Student: An exposed cysteine sits beside a run of acidic residues on our target, a helix-turn-helix protein from Bacillota.

The target sequence is: MYCYPRLRDLREDQDMTQAEVGCLLGTTQQQYYKYEKGIQEIPAHHLIVLADYYHVTVDYLLGRDTKNL

The starting minibinder, 91 residues long, is: SRFERALGLGSETFNFANGKGLSELATPIVTVLSQVRSIRKKGVIDKPALYEVERILESTISMAKKSKHPKAPKAKRMVEDNLAAVKEVRN

In silico complex, binder last:
Amino acid sequence: MYCYPRLRDLREDQDMTQAEVGCLLGTTQQQYYKYEKGIQEIPAHHLIVLADYYHVTVDYLLGRDTKNL
Amino acid sequence: SRFERALGLGSETFNFANGKGLSELATPIVTVLSQVRSIRKKGVIDKPALYEVERILESTISMAKKSKHPKAPKAKRMVEDNLAAVKEVRN
């Protein structure tokens, strides 16, 4: 099981639904739900879309933003 | 409640466009919803931000006019209603 807690935090901070984020990724609500819950690994190209949309780094999304400076 | 009407129409437009596979129309509506929600949280009418939302909706209407998708005409009318509701928030 994967751990992506920043995905939910960022979505909720923007008051977005999982269907809306799925739309940004070109996928379904159900597929995005699986990423957010860590049931499926999120692919790199989706991480890039979210990082660009939320104006954060991919390292931040993965919880690595402080260790590789 | 003007924000709630604009958000309600935006949500209906998103659900329709996304559900019919009109991704080119659904994607900008996600941005509209996010920006209107953000403006509502400020507690003050941010007119420049509302004008930006209007520009996004106008661009989306133009895209709907060019679309060959059989549901694009209905999606266009829904986006037009959302634009009118956003304009009412500014007034």

How do they meet?

Tutor: Every structure and outcome here reflects a computer prediction of the interface, and none is a laboratory measurement. The binder's Phe14, on helix 1, lies against the target's Ala19, Glu20 and Cys23. From binder helix 2, Val30 touches target Glu20, Cys23 and Leu24. Further along, Arg37 forms a salt bridge with target Glu20 and rests against Asp15, hydrogen bonding to its backbone. Binder Lys41 pairs with the charge of Asp15 and bonds to the backbone of target Asp13.

Student: What comes of mutating the binder's phenylalanine 3 to tryptophan, phenylalanine 14 to methionine, lysine 20 to glutamate and glutamine 35 to arginine?

Tutor: This design ranks higher and becomes the parent sequence, the one that further mutations build on. Only position 14 of the four makes steady contact, and methionine there keeps target Glu20 and Cys23 while giving up Ala19. Elsewhere, binder Asn18 now touches Cys23, binder Thr27 meets Leu24, and binder Thr31 hydrogen bonds to Tyr53, though Lys41 loses its bond to Asp13. The binder may settle differently, but no single mutation can take the credit.

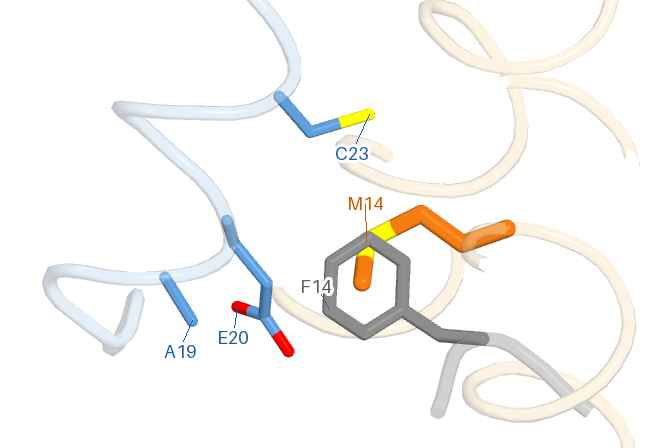
Phenylalanine 14 to methionine, with the old side chain in gray, the new one in orange, and target Ala19, Glu20 and Cys23 in blue. Each close-up shows one of several predicted models, with close polar atoms joined by dashes; the text follows the consensus of the predictions, so the two can differ.

Student: What about valine 30 to histidine?

Tutor: It is predicted to bind far worse. Valine fits against target Glu20, Cys23 and Leu24, whereas the variant has no reliable placement. A larger, polar ring probably suits that close, partly nonpolar spot poorly.

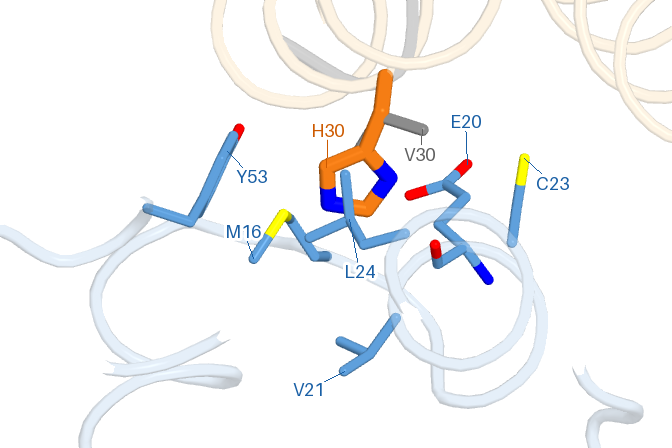
Valine 30 to histidine, overlaid on the parent's pose near target Glu20, Cys23 and Leu24.

Student: And methionine 14 to isoleucine, asparagine 18 to aspartate, arginine 37 to leucine and serine 38 to isoleucine?

Tutor: That design comes out far behind in the prediction, with no convincing complex. Leucine cannot reproduce Arg37's bonds to target Asp15 and Glu20, and isoleucine lacks the hydroxyl that Ser38 offers Asp15. Both helix 1 residues that touch Cys23 change too, so the blame cannot be divided.

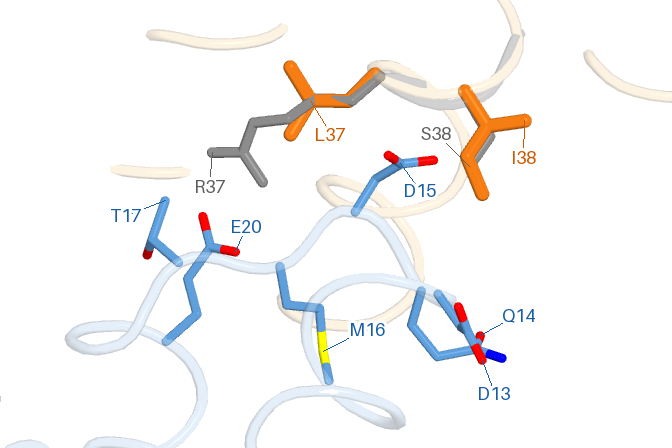
Arginine 37 to leucine and serine 38 to isoleucine, overlaid on the parent's pose near target Asp15 and Glu20.

Student: How does methionine 14 to tyrosine fare alongside arginine 37 to lysine?

Tutor: The predicted effect is strongly negative, and the docking becomes uncertain. Lysine keeps the charge but may be unable to reach both target Glu20 and the Asp15 backbone as arginine's broad, forked tip does. Tyrosine could also crowd the place beside Cys23.

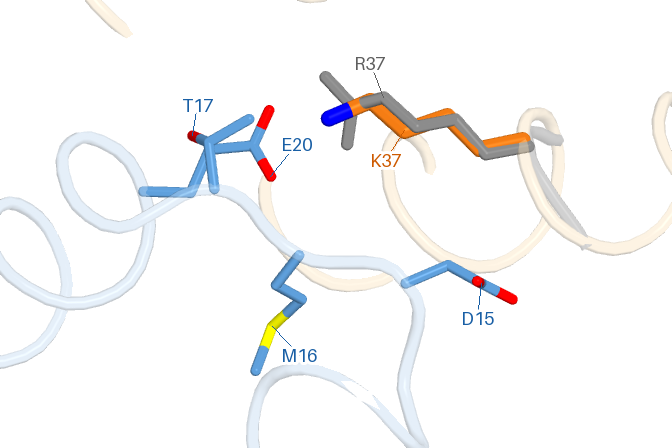
Arginine 37 to lysine, overlaid on the parent's pose near target Asp15 and Glu20.

Student: What happens with serine 34 to isoleucine and arginine 37 to glutamate?

Tutor: The pair ranks far lower and yields no dependable arrangement. In the parent sequence, Ser34 hydrogen bonds to the backbone of target Gln14 and nestles against Met16. Isoleucine's side chain cannot make that bond, and glutamate would probably be repelled by Asp15 and Glu20.

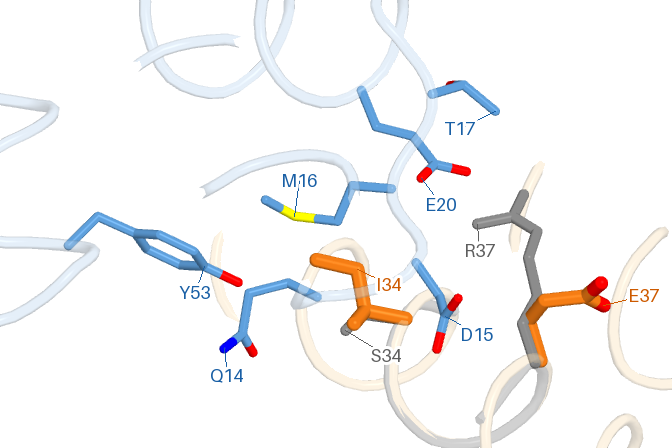
Serine 34 to isoleucine and arginine 37 to glutamate, overlaid on the parent's pose near target Gln14, Met16 and Glu20.

Student: And lysine 41 to threonine?

Tutor: It is predicted to be strongly deleterious. Short, neutral threonine only grazes target Asp15, where lysine forms a salt bridge. The binder also loses Ser38's bond to Asp15 and Val30's contact with Cys23, suggesting that the lysine helps seat the helix.

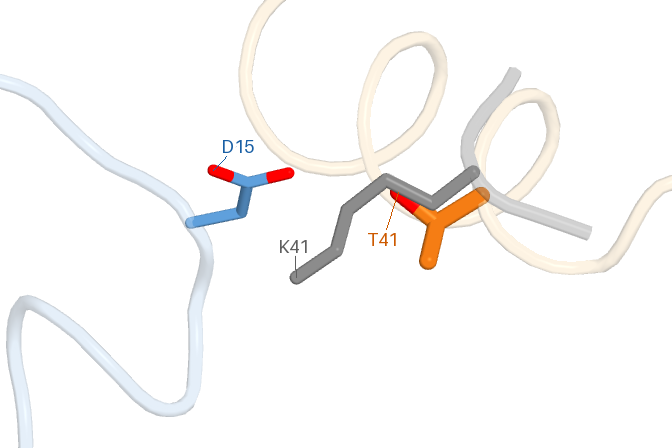
Lysine 41 to threonine, beside target Asp15.

Student: What does serine 34 to histidine do?

Tutor: This design falls far behind in the prediction and cannot be placed with confidence. Serine sits close to the target's Gln14 backbone and Met16, where there is probably too little room for a ring.

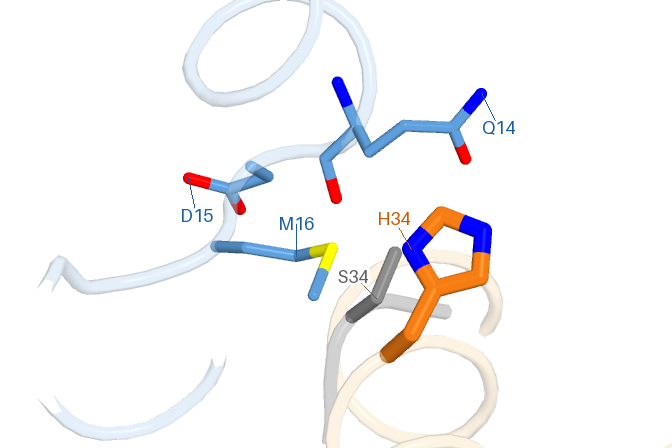
Serine 34 to histidine, with target Gln14, Asp15 and Met16.

Student: How about valine 30 to asparagine?

Tutor: Predicted binding is far worse, and no clear binding mode emerges. Asparagine is near valine in size, so its polarity is the likelier problem against target Cys23 and Leu24. That reading fits histidine as well.

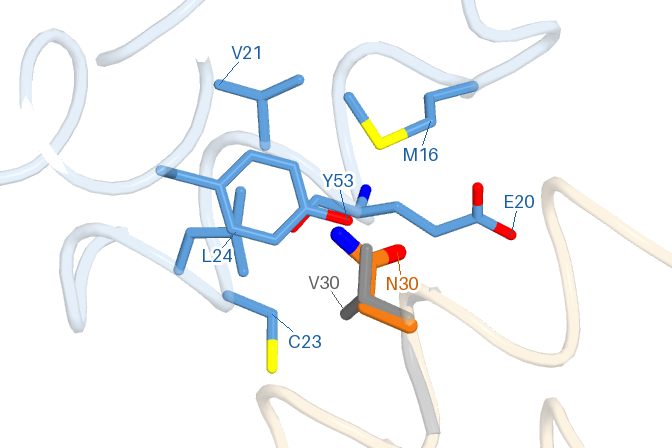
Valine 30 to asparagine, overlaid on the parent's pose near target Glu20, Cys23 and Leu24.

Student: What of serine 38 to lysine with arginine 77 to lysine?

Tutor: The predicted effect is positive, and both mutations enter the parent sequence. Serine's bond to target Asp15 gives way to a lysine that bonds to Gln14 and lies along Gln14 and Asp15, although Val30 loses touch with Cys23. A long, positive side chain plausibly suits this acidic stretch. Position 77, on helix 4, has no lasting target contact either way, so Lys38 is the likelier contributor, but no design isolates it.

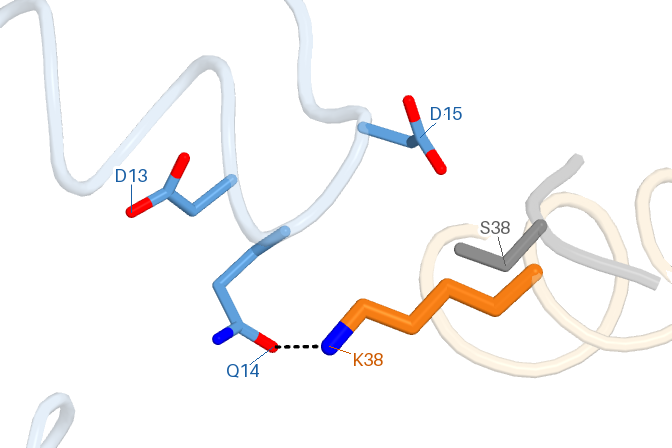
Serine 38 to lysine, with target Asp13, Gln14 and Asp15.

Student: And arginine 37 to glutamine?

Tutor: It ranks far lower, leaving no trustworthy complex. Glutamine can hydrogen bond, but it is shorter and cannot form the salt bridge to target Glu20. As a lone mutation, it shows that the prediction depends on Arg37 itself.

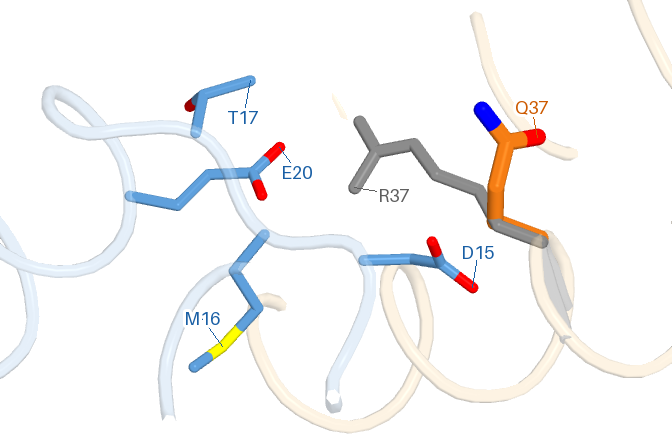
Arginine 37 to glutamine, overlaid on the parent's pose near target Asp15 and Glu20.

Student: What follows from asparagine 18 to threonine, valine 30 to threonine, leucine 33 to phenylalanine and arginine 37 to glutamate?

Tutor: Together they are predicted to be highly deleterious, and the binder's position is unresolved. In the parent, Asn18 touches target Cys23, Val30 meets Met16, Glu20 and Leu24, and Leu33 leans on Glu20. Reversing the charge at 37 might be enough, so the other three are hard to judge.

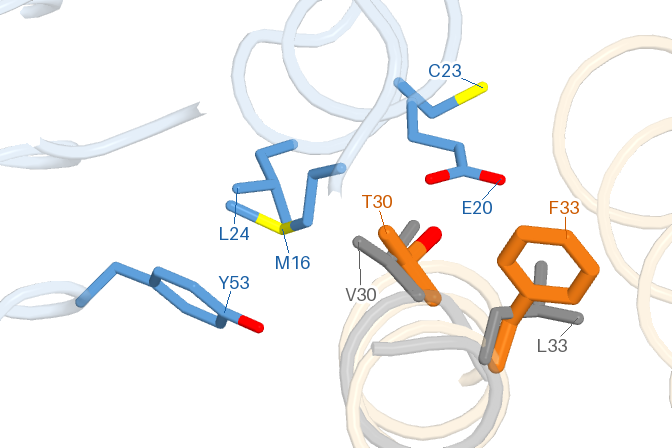
Valine 30 to threonine and leucine 33 to phenylalanine, overlaid on the parent's pose near target Met16, Glu20 and Leu24.

Student: How does leucine 33 to tyrosine fare?

Tutor: It comes out far behind in the prediction, without a settled interface. Leucine rests against target Glu20, which is also Arg37's partner, so a bulky ring might disturb both the fit and the salt bridge.

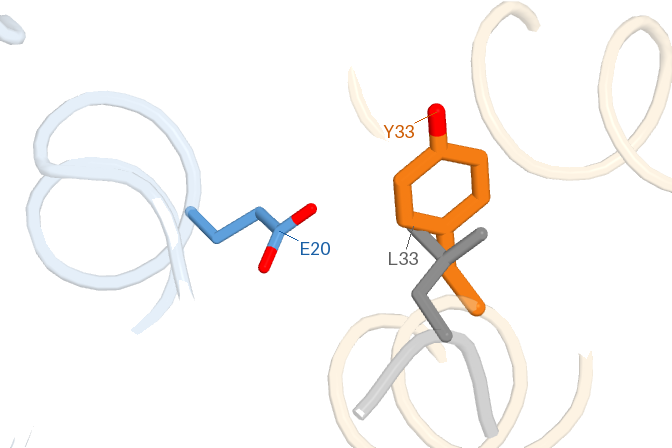
Leucine 33 to tyrosine, beside target Glu20.

Student: And serine 34 to asparagine with lysine 38 to methionine?

Tutor: The design is predicted to bind much worse. Asn34 still hydrogen bonds to target Gln14, but serine's backbone bond and Met16 contact are gone. Met38 merely brushes Gln14, losing lysine's bond there and its contact with Asp15. Binder Val30 regains Cys23, while binder Thr27 and Thr31 part from Leu24 and Tyr53, which suggests that the helix shifts.

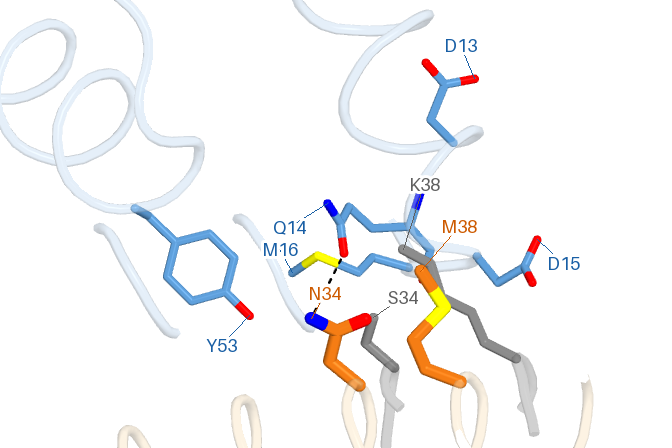
Serine 34 to asparagine and lysine 38 to methionine, with target Gln14, Asp15 and Met16.

Student: What about asparagine 18 to phenylalanine, arginine 37 to tyrosine, lysine 38 to leucine and lysine 41 to histidine?

Tutor: The predicted effect is large and negative, with no credible docking. All three positive residues around target Asp15 are replaced, which probably removes much of the charge attraction. Any effect of phenylalanine beside Cys23 is masked.

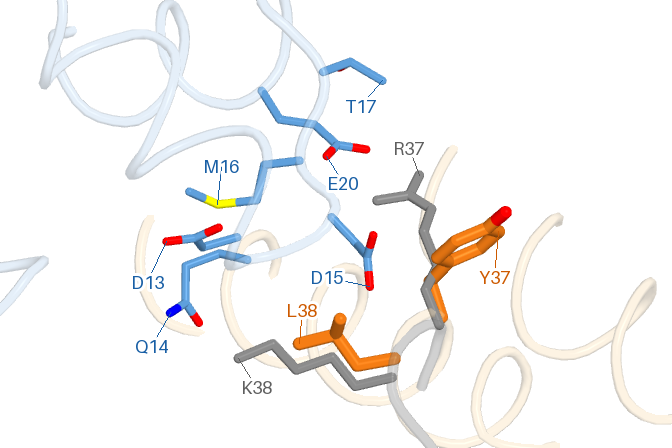
Arginine 37 to tyrosine and lysine 38 to leucine, overlaid on the parent's pose near target Gln14, Asp15 and Glu20.

Student: What do asparagine 18 to valine and lysine 38 to aspartate do?

Tutor: They rank far lower, and the complex is poorly defined. Aspartate puts a negative charge where lysine meets target Gln14 and Asp15, so repulsion is plausible. Valine beside Cys23 may contribute too.

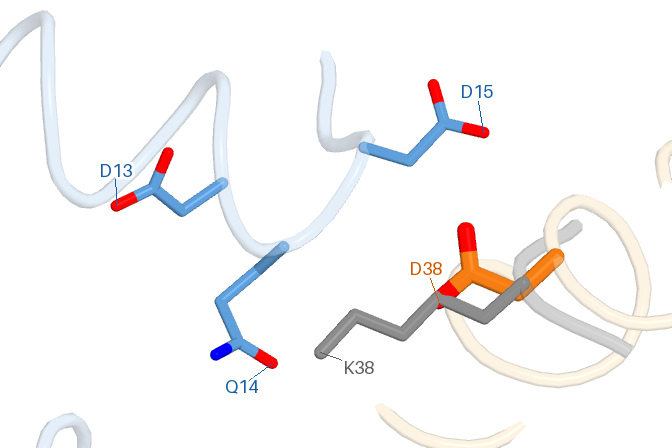
Lysine 38 to aspartate, with target Asp13, Gln14 and Asp15.

Student: And leucine 33 to lysine with arginine 37 to aspartate?

Tutor: This combination is predicted to bind far worse and finds no reliable position. Aspartate would face Arg37's acidic partners on the target, Asp15 and Glu20. A lysine in place of the leucine beside Glu20 apparently cannot compensate.

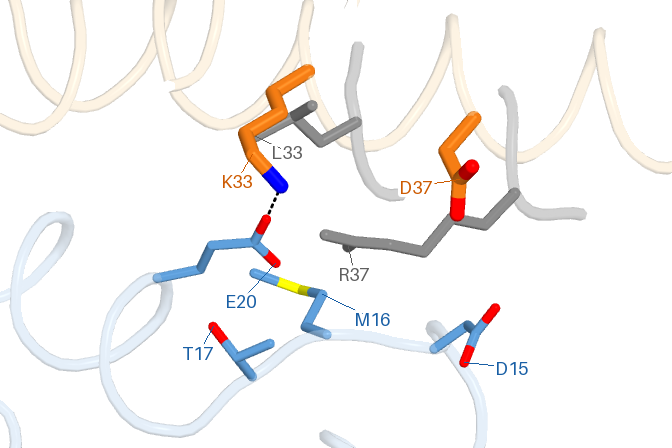
Leucine 33 to lysine and arginine 37 to aspartate, with target Asp15 and Glu20.

Student: How about asparagine 18 to glutamine?

Tutor: It comes out ahead in the prediction and joins the parent sequence. Glutamine keeps the contact with target Cys23 and adds a hydrogen bond to the backbone of the target's Thr27, in a loop. One extra methylene probably gives the amide the necessary reach. Binder Val30 also touches Cys23 again.

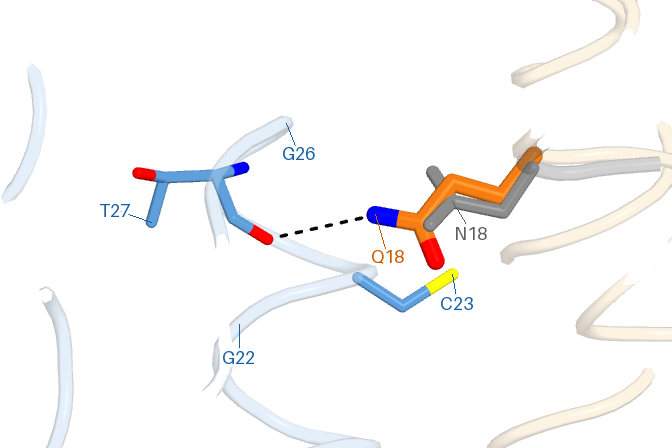
Asparagine 18 to glutamine, with target Cys23, Gly26 and Thr27.

Student: What happens with glutamine 18 to histidine and lysine 41 to tyrosine?

Tutor: The design ranks lower. His18 keeps both of glutamine's contacts and adds one with target Gly26, but Tyr41 has no consistent hold on the target, and Val30 slips from Cys23. Losing the salt bridge to Asp15 is the likelier cause, in line with threonine at 41.

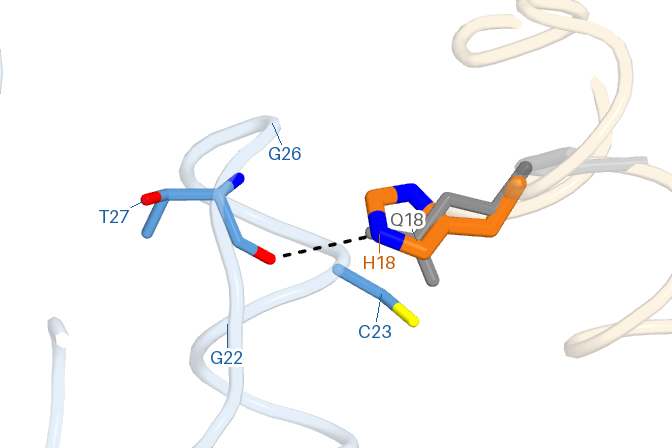
Glutamine 18 to histidine, with target Cys23, Gly26 and Thr27.

Student: Which design is best overall?

Tutor: The parent sequence with Gln18, which ranks far higher than the start and has a confidently predicted interface. It also carries Trp3, Met14, Glu20, Arg35, Lys38 and Lys77.

Its sequence is: SRWERALGLGSETMNFAQGEGLSELATPIVTVLSRVRKIRKKGVIDKPALYEVERILESTISMAKKSKHPKAPKAKKMVEDNLAAVKEVRN

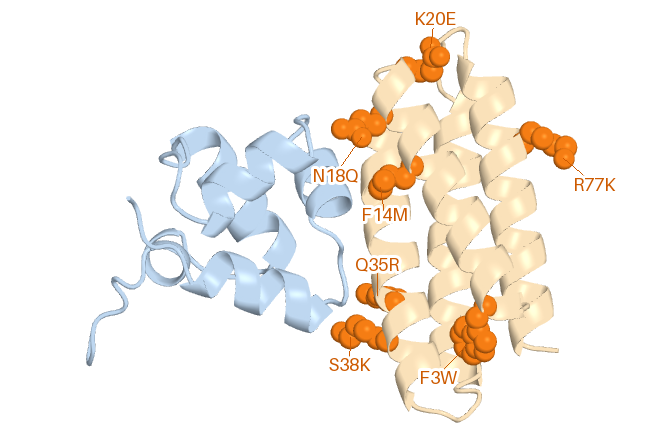
The whole final complex, with the target in pale blue, the binder in pale orange, and side chains that differ from the start as orange spheres.

Student: So what does this target want from a binder?

Tutor: The predictions favor long, positive side chains on helix 2 facing the acidic stretch: Arg37 spanning target Glu20 and the Asp15 backbone, Lys41 paired with Asp15, and Lys38 along Gln14 and Asp15. Nearby they favor a close fit, with small Ser34 bonding to the Gln14 backbone, nonpolar Val30 against Cys23 and Leu24, and aliphatic Leu33 against Glu20. Binder Thr27 and Thr31 extend the interface to target Leu24 and Tyr53, though neither is varied. On helix 1, Met14 covers Cys23, and position 18 does best with a polar side chain long enough to reach the target's Thr27 backbone.

The predictions argue against replacing Arg37 or Lys41, putting acidic residues at 37 or 38, making position 30 polar, or adding bulk at 33 or 34.